Biochemist: The target is a DUF3060 domain-containing protein from Mycobacterium.

Target sequence: MHWRAVAGSLATCVIAIAATPAAPAHAKNGDTHVIGQNTTQVVDCNDATLIVNGTGNYINALGNCWAVTVMGSGNTIIADSVTHDITVYGYDQTVFFHNGAPILWDRGRELGMVNRLQQVPA

Starting minibinder: SSLVERFILKMERIAKEADEEELEKKLIALLVELFTEMVESGEVDSEEFIEIFEELWEKVQALFRALRRRRR

Predicted structure:
């Protein structure tokens, strides 16, 4: 065991949580909520759901997302992989994903709002 | 449901007062605002968020269907 703090011994790959500074900032059940206005963020979906609420946000979603749900306007999400669904409420939203075959559910299009949900090359 | 009732009242006011060009923008801004309040008020499950999204969105759809039946 050991984290020897001292010396420069180094390696320490032990343990711990510290090895991944990854107390991920996400909701209680592993899902990630992004709320903001004109923010730019990189998040790790960690096989859970990414929920975005706001305006003008740019999100790079790494890893696999079980689902992506976006509410608002002018948000852009670039996801590595999405498994189950991408659901968008609102207008002027863009969700691009590289891998997966999610259900694409553009709830704004039914009302004449314009959104873009599509697979794109990595 | 009191969130849903407040949403309906505000949505109806927007529908009476807003020009058609601004209707979509004001409704989406209202949803973003209410959803932000819901998250900031406490810890909320993803399932609860999704259920509320769907309920509010159904009210938006009903409004648009009603406006289109009047047919402009």
């Amino acid at each position: 065991m050991h984290w020897r703090a001292v010396a420069g011994s180094l390696a320490t790959c032990v343990i711990a949580i510290a090895a991944t500074p990854a107390a991920p900032a996400h909701a209680k059940n592993g899902d990630t909520h992004v709320i903001g206005q004109n923010t730019t963020q990189v998040v790790d979906c960690n096989d859970a759901t990414l929920i975005v609420n706001g305006t003008g946000n740019y999100i790079n979603a790494l890893g696999n997302c079980w689902a992506v749900t976006v509410m608002g306007s002018g948000n852009t999400i670039i996801a590595d992989s999405v498994t189950h669904d991408i659901t968008v409420y609102g207008y002027d939203q863009t969700v691009f994903f590289h891998n997966g075959a999610p259900i694409l559910w553009d709830r704004g299009r039914e009302l004449g709002m314009v959104n873009r949900l599509q697979q794109v090359p990595a | 449901s009191s969130l849903v009732e407040r949403f309906i009242l505000k949505m109806e006011r927007i529908a009476k007062e807003a020009d058609e060009e601004e209707l979509e923008k004001k409704l989406i801004a209202l949803l973003v605002e209410l959803f932000t309040e819901m998250v900031e008020s406490g810890e909320v499950d993803s399932e609860e968020f999704i259920e509320i999204f769907e309920e509010l969105w159904e009210k938006v759809q009903a409004l648009f269907r009603a406006l289109r039946r009047r047919r402009r």

Structural biologist: Every structure here, and every verdict on whether binding rises, falls or holds, is computed rather than measured.

Biochemist: First come Ile28→Val and Phe49→Arg. In the binder's second helix, Ile28 rests on the target's Gly72, Gly90, Tyr91 and Met113; in its third, Phe49 meets target His33. Better, worse or tie?

Structural biologist: Better, by prediction, so both carry forward. Val28 keeps the same partners, suggesting that a smaller branched side chain suffices, while Arg49 only grazes His33. Neither change can be credited alone.

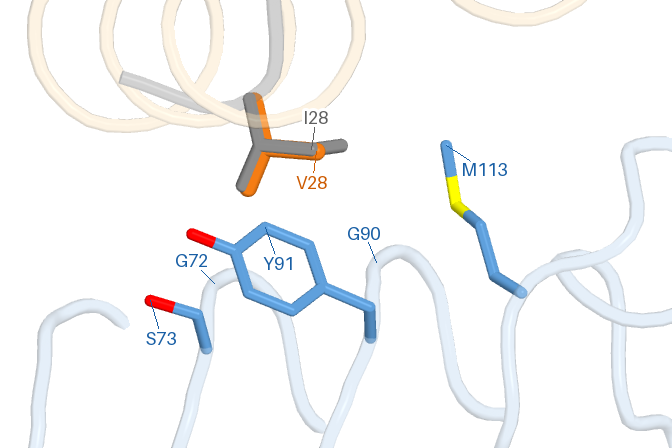
Ile28→Val beside target Gly72, Gly90, Tyr91 and Met113, with the old side chain gray, the new one orange and target residues blue. Dashes in these pictures mark polar contacts in a single prediction; some don't hold up in repeat predictions, and the text doesn't count them.

Biochemist: Val32's backbone hydrogen-bonds to target Asn53, while Glu54 hydrogen-bonds to target Tyr89 and pairs with Arg107. Do Val32→Thr and Glu54→Asp improve affinity?

Structural biologist: No, predicted affinity drops. Thr32 touches target Gly54 instead. Asp54 keeps the hydrogen bond but loses the salt bridge and its packing against Tyr89, so shorter reach may contribute.

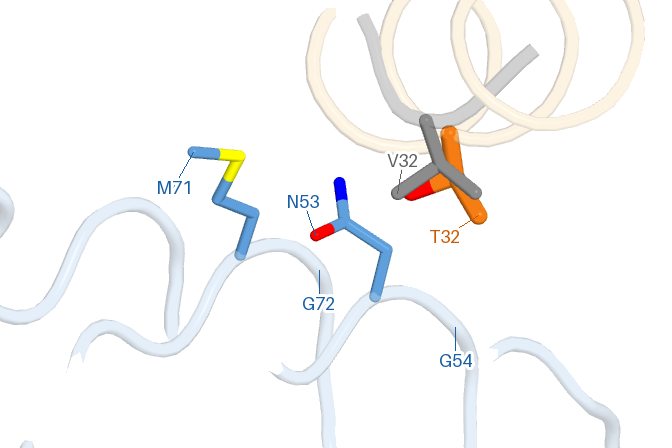
Val32→Thr near target Asn53 and Gly54.

Biochemist: Phe64, in the third helix, leans on target Leu111. Does Phe64→Arg make a better binder?

Structural biologist: No, a worse one in the model. Arg64 still touches Leu111 and hydrogen-bonds to its backbone, and binder Glu58 gains a salt bridge. Perhaps a charge beside that greasy leucine costs more than these repay.

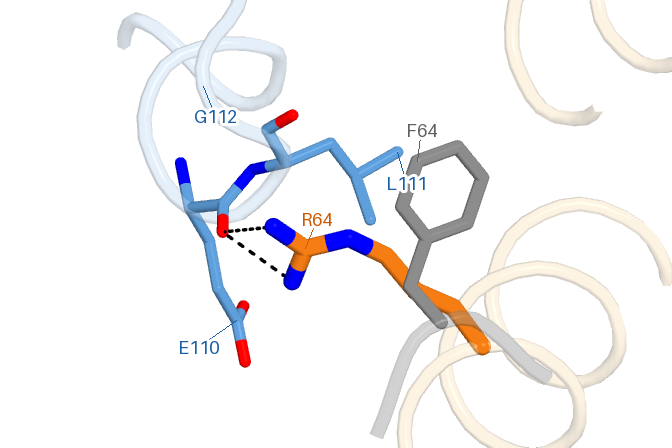
Phe64→Arg beside target Leu111.

Biochemist: Next are Val28→Ala, Phe53→Asn and Arg68→Leu. Val28 covers the target's glycine patch, Phe53 its Met71 and Tyr89, and Arg68 hydrogen-bonds to its Leu111 backbone. Would this mutant bind less well than the running best?

Structural biologist: Yes, less well, as predicted. Ala28 and Leu68 lose contact, Asn53 keeps only Tyr89, and the binder repositions. Thinner hydrophobic coverage is a plausible cause, though the changes aren't separated.

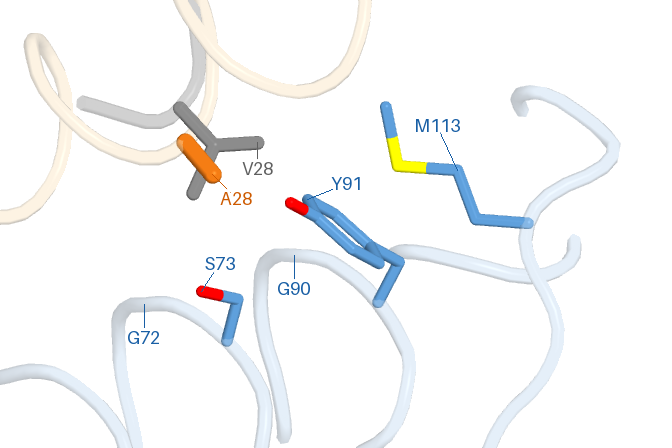
Val28→Ala near target Gly72, Gly90, Tyr91 and Met113.

Biochemist: With Glu54→Trp and Phe64→Met, replacing the partners of target Tyr89, Arg107 and Leu111, does the binder hold on any differently?

Structural biologist: Yes, its predicted hold is far weaker. No reliable arrangement emerges, so there are no new contacts to read. Tryptophan is bulky and cannot supply glutamate's charge, which makes it a suspect.

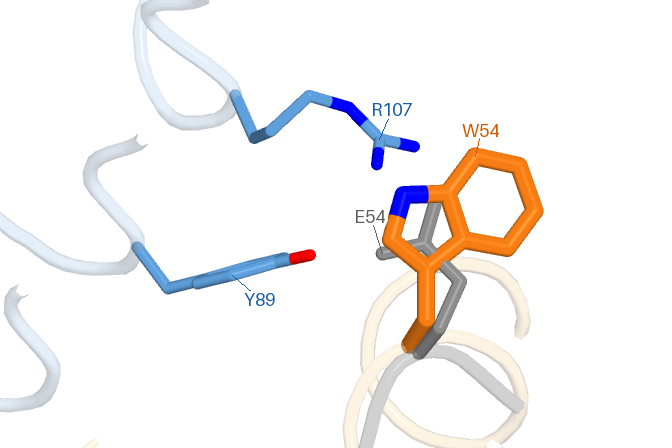
Glu54→Trp near target Tyr89 and Arg107, overlaid on the earlier design's pose.

Biochemist: Now Glu54→Trp comes with Arg49→Lys, where the arginine brushes target His33. I claim this beats the running best. Agree?

Structural biologist: Disagree; it's predicted to bind far worse, again with no trustworthy placement. Trp54 is common to both mutants and is the likely culprit, although it is never tried alone.

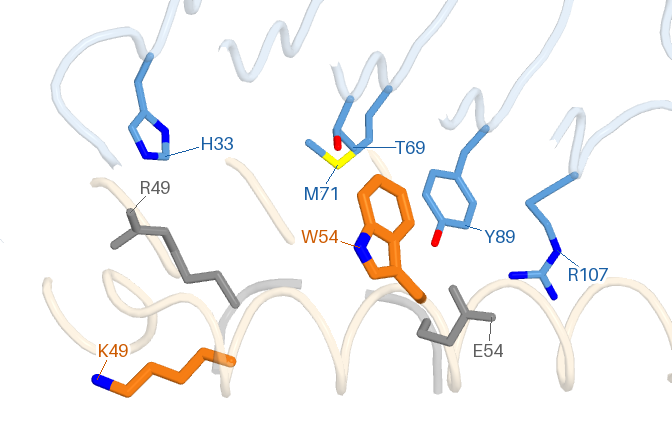
Glu54→Trp and Arg49→Lys near target His33, Tyr89 and Arg107, overlaid on the earlier design's pose.

Biochemist: Take Arg49→Ser with Phe64→Met, at the contacts with target His33 and Leu111. Better, worse or tie?

Structural biologist: A predicted tie, so the running best stays. Ser49 loses contact and Met64 only skims Leu111, but binder Phe35 and Ile50 pick up target His33 and Ile51, perhaps compensating. Methionine seems tolerable here, which further implicates Trp54.

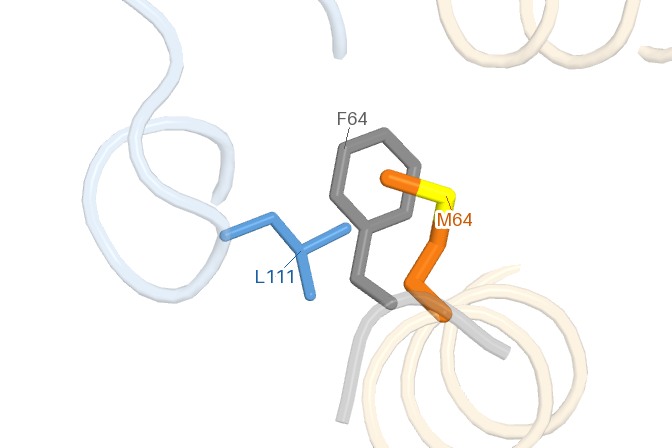
Phe64→Met beside target Leu111.

Biochemist: Glu24, in the second helix, lies against target Met113. Does Glu24→Tyr raise affinity?

Structural biologist: Yes, computed affinity improves, and we keep it. The binder resettles, with Tyr24 touching both Met113 and Tyr91. An aromatic ring probably suits those largely nonpolar neighbors better than a carboxylate does.

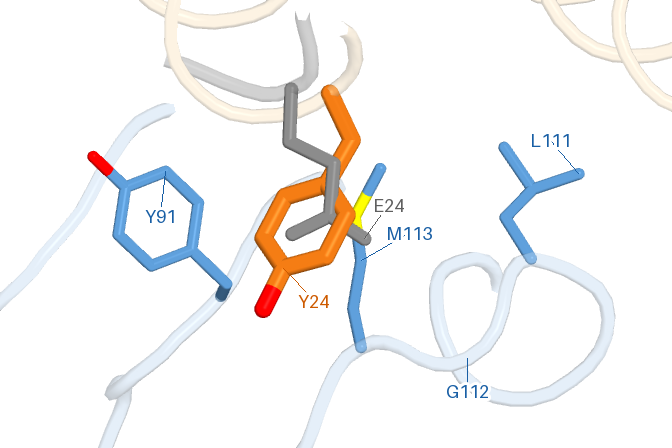
Glu24→Tyr beside target Tyr91 and Met113.

Biochemist: Arg65, in the third helix, forms a salt bridge with target Glu110. Is the binder better with Arg65→Tyr?

Structural biologist: No, it's predicted to be no different, and we don't adopt it. Tyr65 finds no lasting partner and the binder moves, so that bridge appears dispensable.

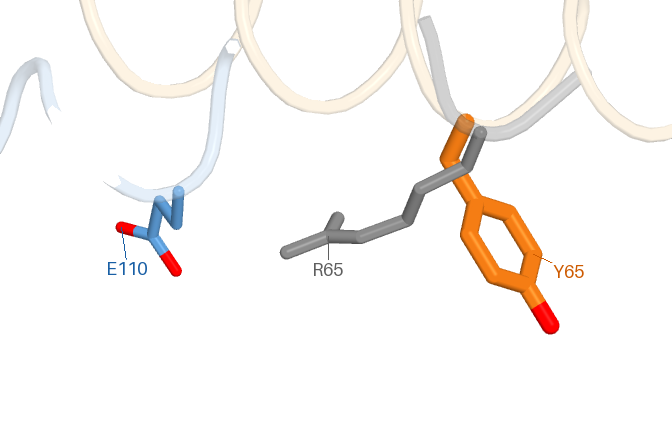
Arg65→Tyr near target Glu110.

Biochemist: Val60, in the same helix, only just reaches target Leu111. Would Val60→Trp bind less well than the running best?

Structural biologist: Yes, far less well in the prediction. Trp60 makes no consistent target contact, and the binding position changes. The large ring may disturb the binder's own helix packing, but the contacts don't establish that.

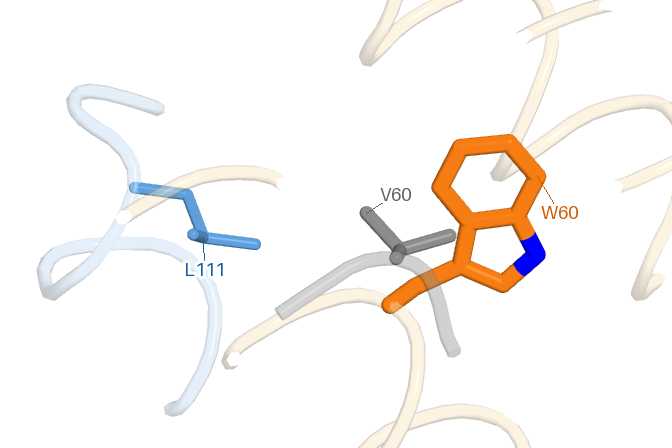
Val60→Trp near target Leu111.

Biochemist: Tyr24 touches target Tyr91 and Met113, and Glu54 engages Tyr89. Do Tyr24→Val and Glu54→Asp alter the binder's hold?

Structural biologist: Yes, it's expected to lose some hold. Val24 keeps both neighbors, and Asp54 keeps the hydrogen bond and even pairs with target Arg107. However, the binder shifts, Asp54 doesn't nestle against Tyr89, and Val28 leaves Met113. Both aspartate mutants fare worse, so a salt bridge alone seems insufficient.

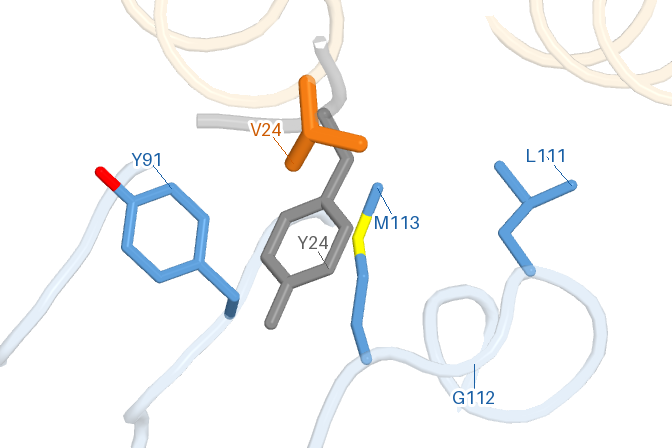
Tyr24→Val beside target Tyr91 and Met113.

Biochemist: Consider Leu34→Thr, Phe53→Ile and Phe64→Val. Leu34 has no regular target partner, Phe53 covers target Met71 and Tyr89, and Phe64 meets Leu111. I claim an improvement. Agree?

Structural biologist: Agree, it's predicted to bind better, and all three carry forward. Thr34 stays off the interface, while Ile53 and Val64 keep their partners. The binder reseats, bringing Leu31 onto target Tyr89 and Phe35 onto His33 and Ile51. Smaller hydrophobic side chains may allow a snugger fit, though no change is isolated.

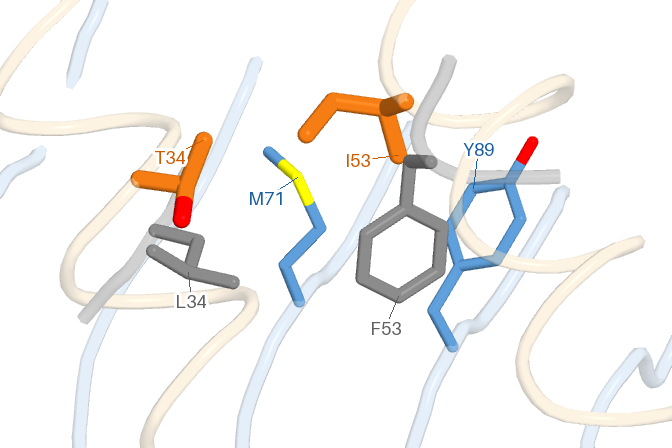
Phe53→Ile and Leu34→Thr, with target Met71 and Tyr89.

Biochemist: Tyr24 now rests on target Met113, while Gln61 hydrogen-bonds to target Arg107 and Glu110 and touches Leu111. Are Tyr24→Lys and Gln61→Leu better, worse or a tie?

Structural biologist: Better in the model, and both stay. Lys24 retains Met113 and hydrogen-bonds to Leu111's backbone, Leu61 lies against Glu110 and Leu111, and binder Glu58 pairs with Arg107. Lysine may help by offering both a long hydrocarbon stem and a polar tip, but the credit can't be divided.

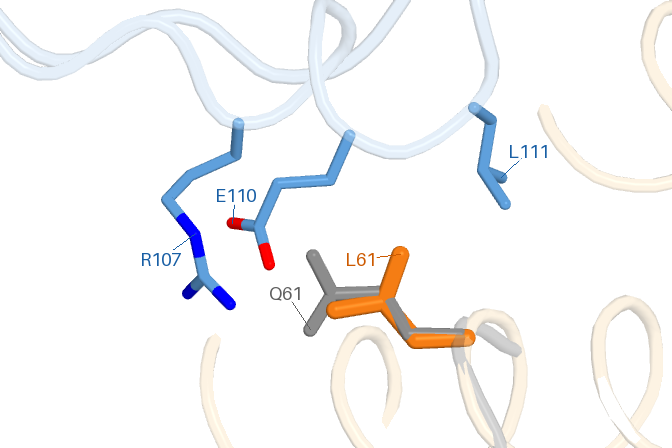
Gln61→Leu among target Arg107, Glu110 and Leu111.

Biochemist: Early in the third helix, Ser46 hydrogen-bonds to target Asp31, and Ile50 sits on target Ile51 and Thr69. Do Ser46→Glu and Ile50→Leu improve affinity?

Structural biologist: No, predicted affinity is steady, so neither is kept. Leu50 fills the same role, while Glu46 merely brushes target Ala27, Lys28 and Asn29. Binder Arg49 also loses a hydrogen bond to His33, suggesting these polar contacts contribute little.

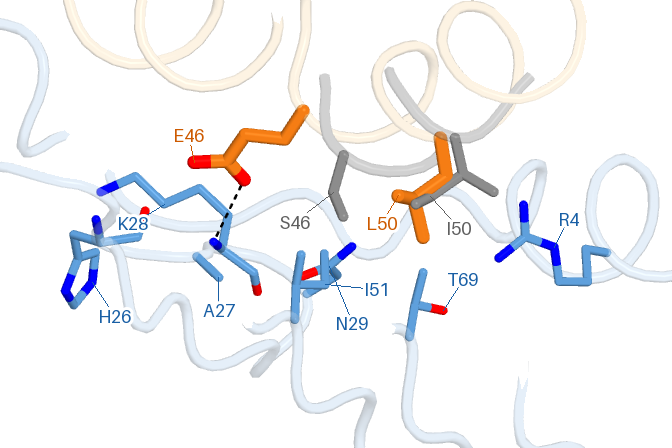
Ser46→Glu and Ile50→Leu near target Lys28, Asn29, Ile51 and Thr69.

Biochemist: Lys10, in the first helix, and Glu22, in the second, make no sustained target contact. Do Lys10→Gly and Glu22→Val make a better binder?

Structural biologist: No, the prediction is about the same, and the running best stands. Neither replacement engages the target, which probably explains it. Binder Arg68 loses its hydrogen bond to Leu111 without evident cost.

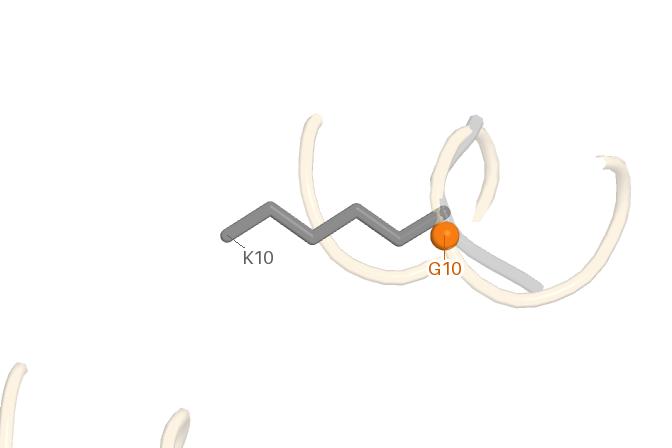
Lys10→Gly, with no target residue close enough to draw.

Biochemist: Leu31 touches target Tyr89, and Arg65 pairs with Glu110. Would Leu31→Met with Arg65→Glu bind less well?

Structural biologist: Yes, less well by prediction. Met31 adds target Met71, but Glu65 has no partner, and binder Phe35 and Ser46 lose Ile51 and Asp31. Since tyrosine was tolerated at 65, repulsion from Glu110 or rearrangement around Met31 is likelier than the missing bridge.

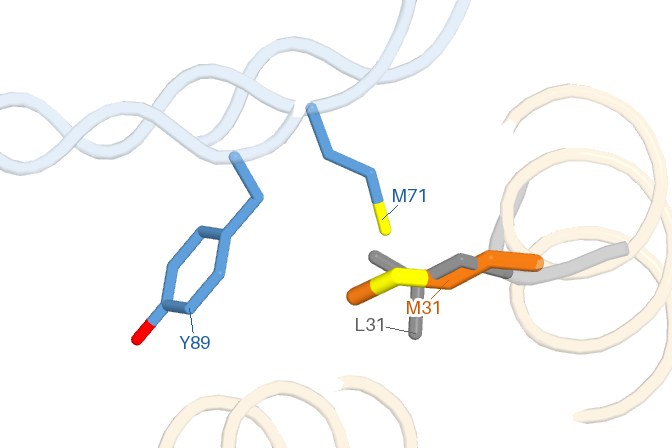
Leu31→Met beside target Met71 and Tyr89.

Biochemist: Glu58 pairs with target Arg107, and Leu61 lies against Glu110 and Leu111. Does the hold differ with Glu58→Arg and Leu61→Gln?

Structural biologist: Not really; it's modelled as much the same. Arg58 scarcely meets Arg107, while Gln61 hydrogen-bonds to that residue's backbone and to Glu110, still touching Leu111. Those bonds may offset the lost bridge, so leucine doesn't look essential.

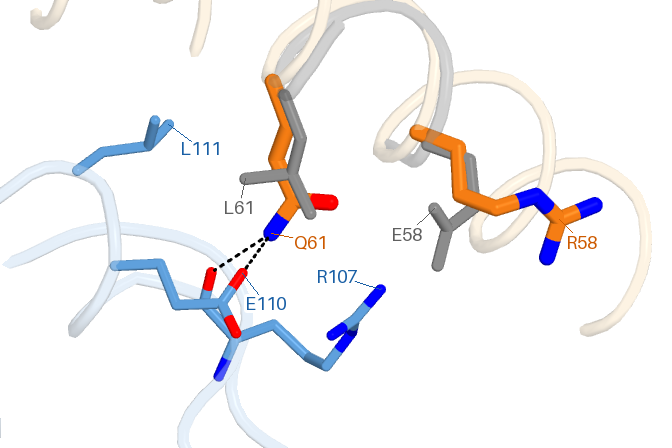
Leu61→Gln and Glu58→Arg near target Arg107, Glu110 and Leu111.

Biochemist: Which design is best overall?

Structural biologist: The one carrying Ile28→Val, Phe49→Arg, Leu34→Thr, Phe53→Ile, Phe64→Val, Gln61→Leu and lysine at 24. It's predicted to bind far better than the start, with a confidently modelled interface.

Final sequence: SSLVERFILKMERIAKEADEEELKKKLVALLVETFTEMVESGEVDSEERIEIIEELWEKVLALVRALRRRRR

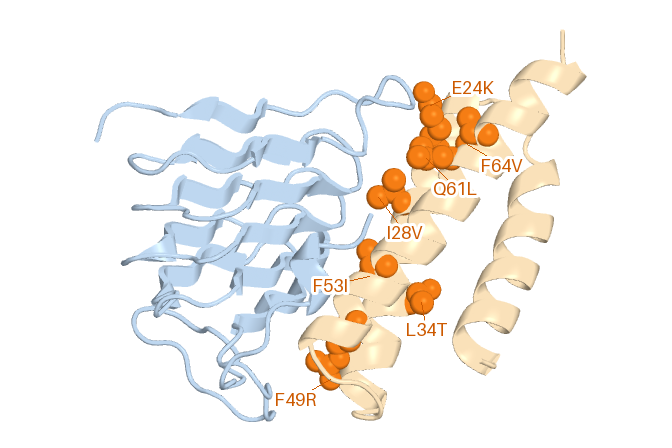
The final complex, with the target pale blue, the binder pale orange and side chains that differ from the start as orange spheres.

Biochemist: What does this target want from a binder?

Structural biologist: The predictions favor two helices laying hydrophobic side chains across its strands and loops. Binder Val28 covers the glycine patch, Leu31 and Ile53 meet Tyr89, Phe35 and Ile50 meet Ile51, and Val64 meets Leu111. Trp57, never varied, spans target Tyr89, Arg107 and Met113.

Among the binder's polar positions, they favor glutamate at 54, reaching target Tyr89 and Arg107. Position 24 does well with tyrosine or lysine against Met113, while 46, 49, 58 and 61 appear more forgiving.

They disfavor tryptophan at 60 and arginine at 64. On evidence from combined changes, also avoid tryptophan or aspartate at 54, alanine at 28 alongside asparagine at 53, and methionine at 31 alongside glutamate at 65, which puts an acid near the target's Glu110.